Biochemist: The target is acetyltransferase YpeA from Pseudoalteromonas: MAITITTGTFKDITAVSKHIPELLTTIDNQALDSRLNNKKALILVAYLEDTLVGFKIGYEQSTTQFYSWLGGVHFKYRRRGIAKKLLIQQEQWAAEQGYTHIHVKSMNQFPQMLTMLITNGYHIAGYVDKQSTMLSKIKFLKQLAK

The starting minibinder is: RVYRARIRPGLRAEIRRDRLTLREADRTETIRGVRKSADVLVFAKGDIRAVFDAKKRQLVLRYDGRVKIVIFEPA

This is the structural model for those sequences.
């Protein structure tokens, strides 16, 4: 059995997002296109064998700074390292493109994501207060090798 | 060991000894690898390029204009 990571499309994100309950609204092509706003971007998808099980999307913030915007794993296929594999491939692509840093935001309500980021070399670089500590945004930063 | 995966709908891969087999619909490509180290095989045929690292259990495949990173489960 194998996990395959490759480039994907907006259609892939829309399809797999229906199985990711943490995404409160269905993501459609217009919302994705509007957010990207013609920026240089990377869409990665993950397959477990031939089943679409995850995605990760990011875009350029500047010529040296890449923003990891959204990602998720199908709720039936979690705890298999899919999110980490997607993160690693996004980092490798970003480094190959010449970016020096990746930025990510998360929240206290996602402790597994926080743990994955810290254990994979991301540092806390900021905190944005919201209504509660569970909804406040935690800003992470990682310097890329090369 | 034999490494097998369904990479995506309509594409299967197998690595057996020094051979990579790619299966699509009714087409099969078998490519003999060149050993670059104890753990690394390199494959090339036409536009197909691949590198298999047995230590990482990873196949990096350039096929159909895209790069696919295939990560096999432990034995």

Structural biologist: Every structure and binding effect here is predicted, not measured.

Biochemist: Gain, loss or no change from the binder substitutions p.Val67Lys + p.Ile71Phe?

Structural biologist: A predicted gain, making this the reference for comparison. Both sit in binder strand 9, which pairs with a target strand, and both keep their backbone hydrogen bonds. Phe71 still touches target Lys85 and also reaches Ile3 and Ile5. That hydrophobic contact may help, though neither substitution is isolated.

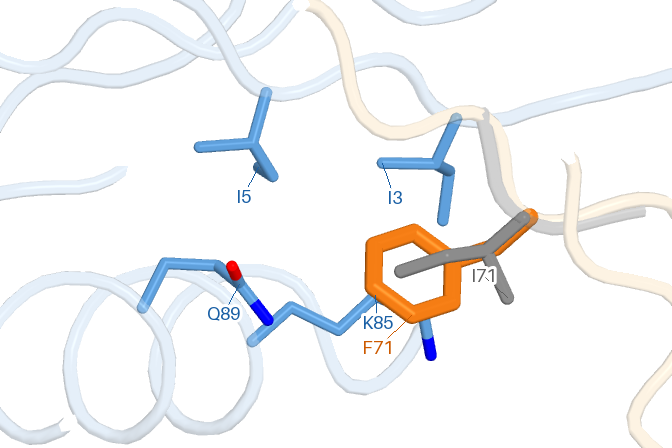
p.Ile71Phe, with the old side chain gray, the new one orange, and target Ile3, Ile5, Lys85 and Gln89 blue. The close-ups each come from a single predicted structure, whose polar contacts are dashed; a bond that most other predictions lack is treated as absent in the text.

Biochemist: What does p.Phe72Leu do to the strength of the complex?

Structural biologist: Weakens it greatly, in the prediction. Binder Phe72 rests against target Ala2, and with leucine no reliable binding arrangement emerges. Covering such a small residue may take a broad ring.

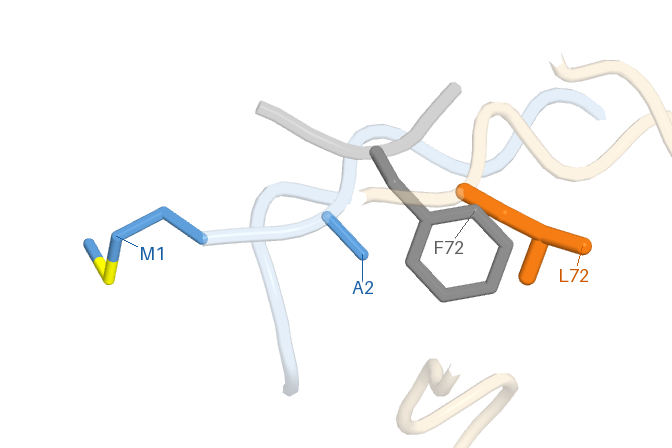
p.Phe72Leu beside target Met1 and Ala2.

Biochemist: And p.Lys67Tyr + p.Lys68Gln: good idea or bad idea for binding?

Structural biologist: Bad idea; predicted binding drops. Tyr67 keeps the backbone hydrogen bond to target Thr6, while binder residue 68 switches from target Thr6 to Thr4. These contacts don't clearly explain the loss.

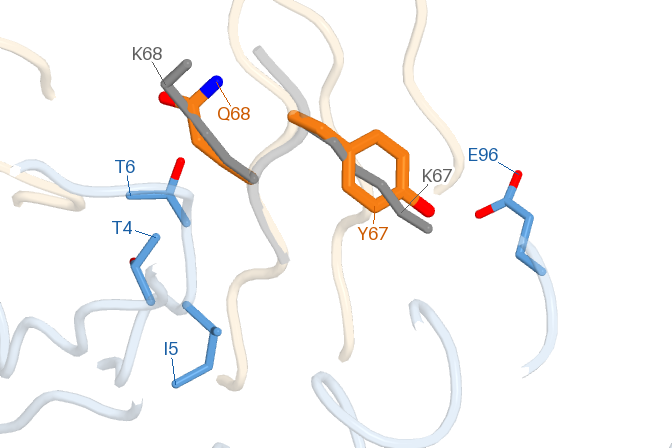
p.Lys67Tyr + p.Lys68Gln with target Thr4, Ile5, Thr6 and Glu96.

Biochemist: Gain, loss or no change from p.Arg66Lys + p.Phe72Asn + p.Glu73Pro?

Structural biologist: A large predicted loss, and the binder cannot be placed reliably. The ring over target Ala2 is gone, and proline, lacking an amide hydrogen, could disrupt the backbone pairing with target Met1. Binder Arg66 only grazes the target in the reference.

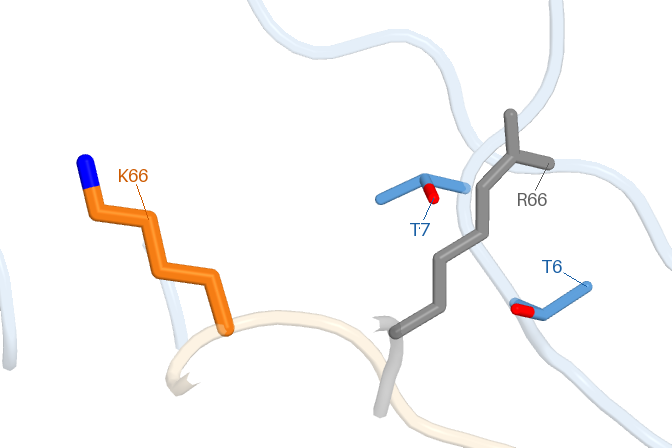
p.Arg66Lys laid onto the earlier design's pose, near target Thr6 and Thr7.

Biochemist: What does p.Ile69Phe + p.Phe71Ile + p.Glu73Ile do to the complex?

Structural biologist: Weakens it sharply, as modelled. The binder shifts, so its Val70 replaces residue 69 as the backbone partner of target Ile5. Phe69 and Ile71 now meet target Thr4, and Ile73 has no lasting contact. The strand pairing seems to slip out of register.

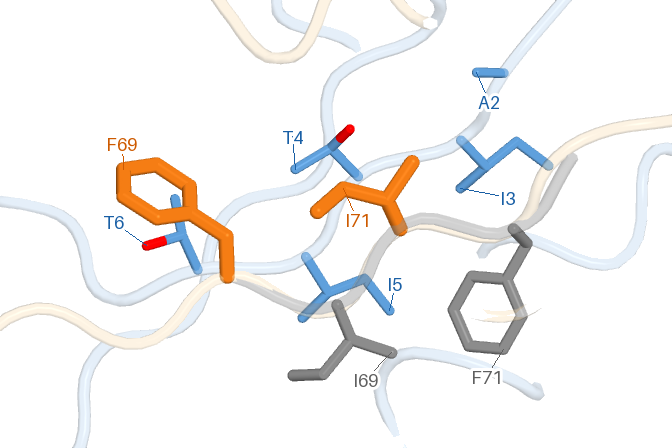
p.Ile69Phe + p.Phe71Ile along target Ala2 to Thr6, with the old binder laid onto the new pose.

Biochemist: p.Ile7Leu + p.Glu24Gln + p.Phe72Trp: good idea or bad?

Structural biologist: Good idea; predicted affinity rises, and this becomes the reference. Trp72 covers target Ala2 with a larger ring, and binder Glu73 gains a salt bridge to target Arg80. Leu7, in strand 1, still touches target Thr4 but loses its backbone hydrogen bond, while Gln24 makes no lasting contact. Tryptophan plausibly contributes, but this trial can't single it out.

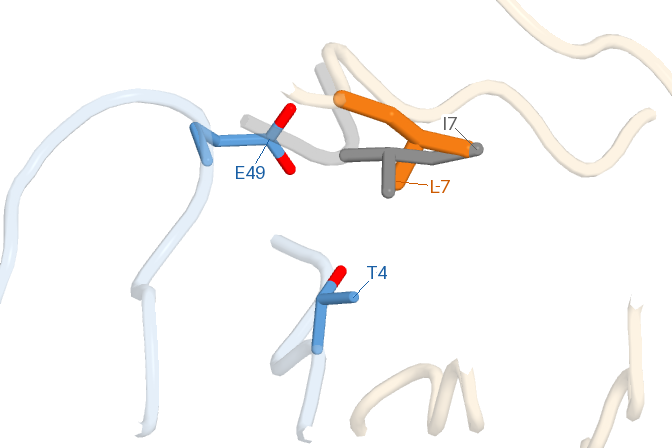
p.Ile7Leu near target Thr4 and Glu49.

Biochemist: Gain, loss or no change from p.Arg6Lys + p.Ile69Thr + p.Phe71Leu?

Structural biologist: A large computed loss, without a trustworthy structure. In the reference, binder Arg6 forms a salt bridge with target Glu49, while binder Ile69 and Phe71 lie against target helix residues Gln89 and Lys85. Smaller side chains may loosen both patches.

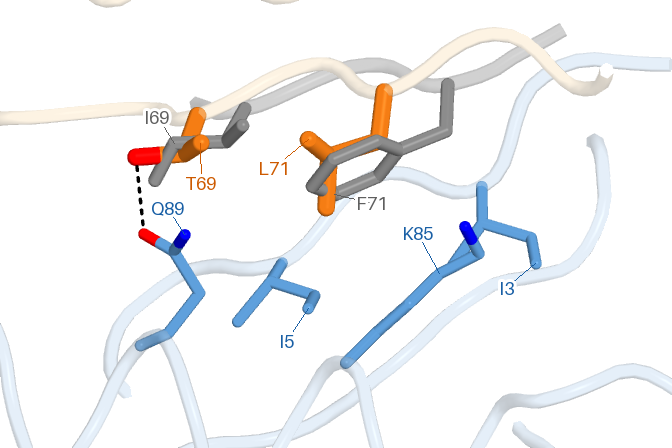
p.Ile69Thr + p.Phe71Leu with target Ile3, Ile5, Lys85 and Gln89.

Biochemist: What does p.Ile69Met + p.Phe71Glu do to binding strength?

Structural biologist: Weakens it severely in the prediction, leaving the binder's placement uncertain. Glutamate would put a charge where the ring meets target Ile3 and Ile5, which is probably costly, although methionine may share the blame.

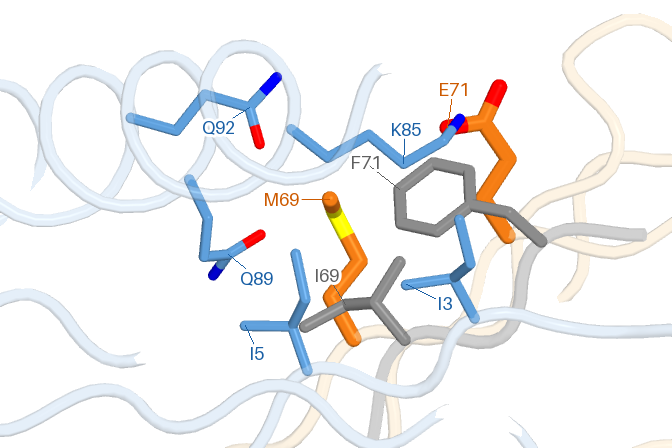
p.Ile69Met + p.Phe71Glu with target Ile3, Ile5, Lys85, Gln89 and Gln92.

Biochemist: How about p.Arg4Met + p.Arg66Gly: good idea or bad?

Structural biologist: Bad idea; expected binding falls steeply, though neither arginine makes much contact. Binder Lys67 gains a salt bridge to target Glu96, but binder Phe71 and Glu73 lose target Ile3 and Arg80, respectively. Glycine might destabilize strand 9, but the cause is unclear.

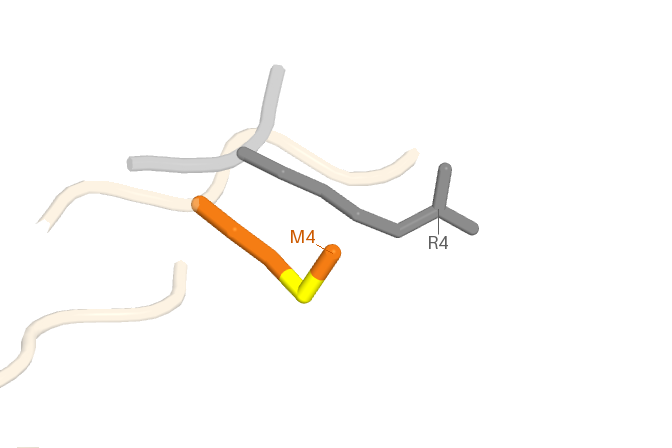
p.Arg4Met, with no target residue close enough to draw.

Biochemist: Gain, loss or no change from p.Arg6Ser + p.Leu7Phe + p.Lys67Arg?

Structural biologist: A large predicted loss. Ser6 gives up the hydrogen bond and salt bridge to target Glu49. Phe7 adds contact with target Thr6, and Arg67 trades its backbone bond to that threonine for target Gln92 and Glu96. The new contacts apparently don't compensate.

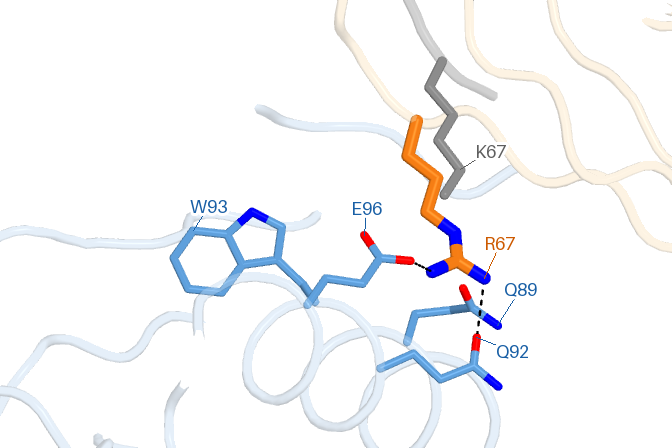
p.Lys67Arg with target Gln89, Gln92, Trp93 and Glu96.

Biochemist: What does p.Arg8His + p.Glu73Met do to the complex?

Structural biologist: Weakens it, as computed. His8 still leans on target Tyr47. Met73, in the loop after strand 9, keeps its backbone bond to target Met1 but loses the packing there and the salt bridge to target Arg80, which may explain the drop.

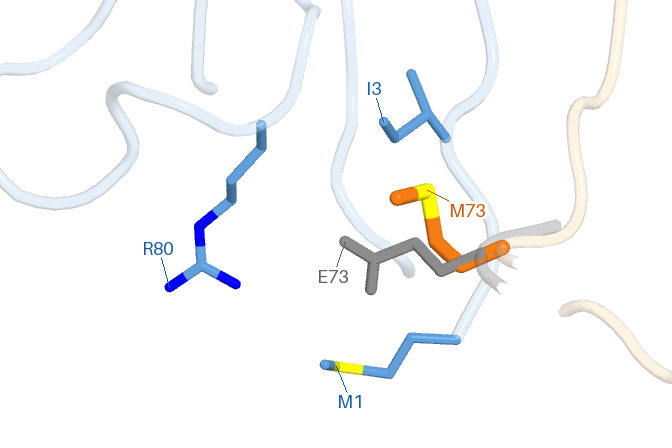
p.Glu73Met with target Met1, Ile3 and Arg80.

Biochemist: p.Lys67Ile alone: good idea or bad?

Structural biologist: Bad idea; predicted binding drops sharply. The backbone bond to target Thr6 survives, yet elsewhere binder Arg6 loses its hydrogen bond and packing with target Glu49. A hydrophobic side chain may be ill suited near target Glu96, though the local contacts don't settle it.

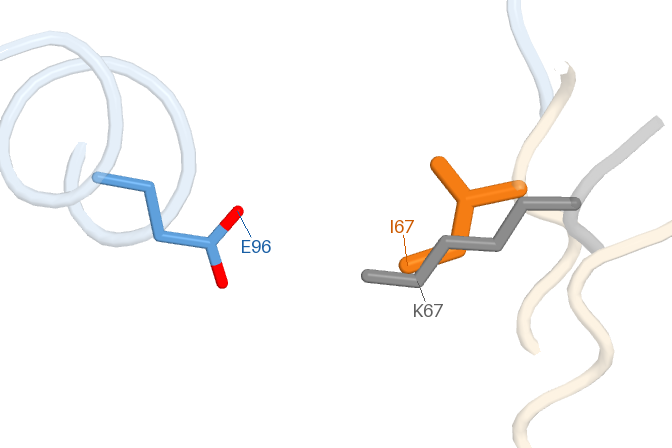
p.Lys67Ile near target Glu96.

Biochemist: Gain, loss or no change from p.Lys68Tyr?

Structural biologist: A predicted gain, and the new reference. Where lysine touches target Thr4, tyrosine spans Thr4 and Thr6, neighbours on one face of the strand. Its flat ring probably covers them better. Binder Pro9 also regains contact with target Tyr47 and Asp50, although binder Phe71 loses target Ile3.

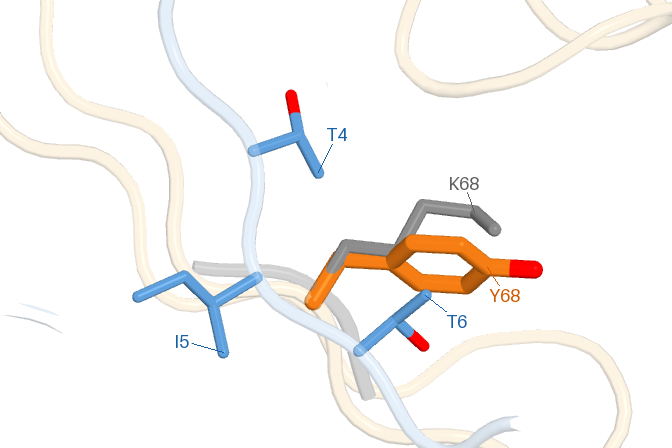
p.Lys68Tyr with target Thr4, Ile5 and Thr6.

Biochemist: What does p.Arg8Met do to the strength of the complex?

Structural biologist: Nothing notable is predicted, so the reference keeps Arg8. Methionine lies against target Tyr47 as arginine does, suggesting that this contact needs no positive charge.

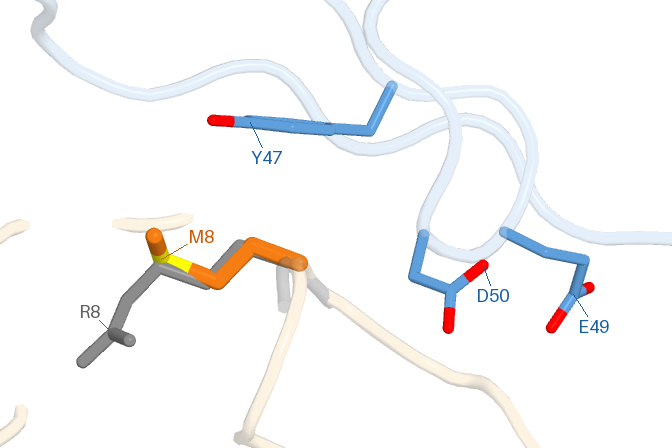
p.Arg8Met with target Tyr47, Glu49 and Asp50.

Biochemist: And p.Arg8Asp + p.Ile69His + p.Glu73Leu: good idea or bad?

Structural biologist: Bad idea; modelled binding is far weaker. The short Asp8 loses target Tyr47 and brings negative charge near target Glu49 and Asp50. His69 adds a hydrogen bond to target Gln89, and Leu73 reaches target Ile3, but added contacts needn't be favorable, so any of these substitutions could be responsible.

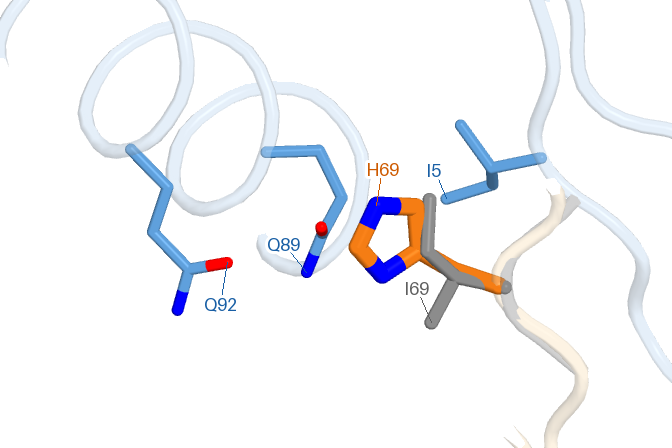
p.Ile69His with target Ile5, Gln89 and Gln92.

Biochemist: Gain, loss or no change from p.Leu7Ile + p.Lys67Glu + p.Pro74Ala?

Structural biologist: Essentially no predicted change, so the reference stays. Glu67 keeps the backbone bond to target Thr6 but loses the reference's salt bridge to target Glu96. Ile7 restores a backbone bond to target Thr4, and Ala74 makes no lasting contact. Either that salt bridge matters little or its loss is offset.

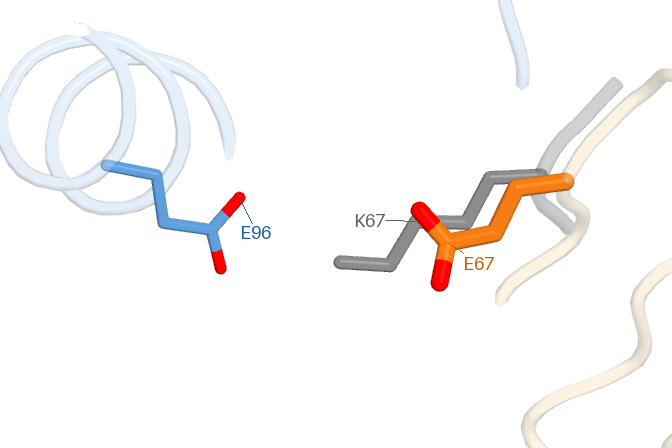
p.Lys67Glu near target Glu96.

Biochemist: Which design is best overall?

Structural biologist: The one carrying p.Ile7Leu + p.Glu24Gln + p.Val67Lys + p.Lys68Tyr + p.Ile71Phe + p.Phe72Trp. It has a confidently modelled interface and is predicted to bind far better than the start: RVYRARLRPGLRAEIRRDRLTLRQADRTETIRGVRKSADVLVFAKGDIRAVFDAKKRQLVLRYDGRKYIVFWEPA

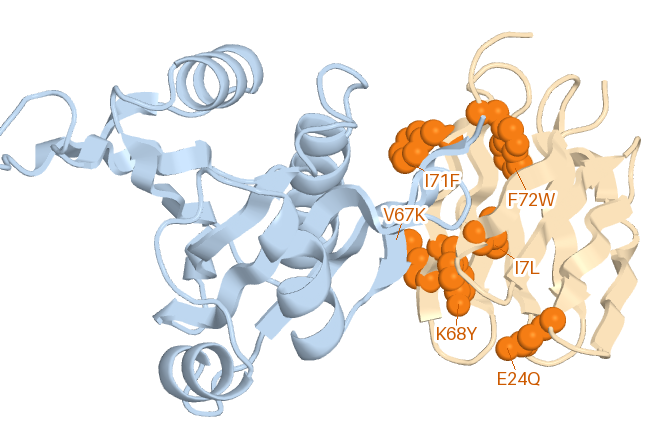
The final complex, with the target pale blue, the binder pale orange and side chains that differ from the start as orange spheres.

Biochemist: So what does this target want from a binder?

Structural biologist: The predictions favor backbone pairing of binder residues 69, 71 and 73 with target Ile5, Ile3 and Met1. Around it they favor aromatic rings: binder Tyr68 over target Thr4 and Thr6, Phe71 against target Ile5 and Lys85, and tryptophan or phenylalanine at 72 over target Ala2. Single substitutions support the rings at 68 and 72.

Binder position 67 seems to suit a long polar side chain such as lysine, and position 8 accepts arginine or methionine against target Tyr47. Combined substitutions suggest keeping binder Ile69, Glu73 and Arg6, the last beside target Glu49 and Asp50.

The predictions disfavor leucine at 72 and isoleucine at 67. Less certainly, they argue against glycine or proline in or beside the pairing strand, and against acidic residues at 8 or 71.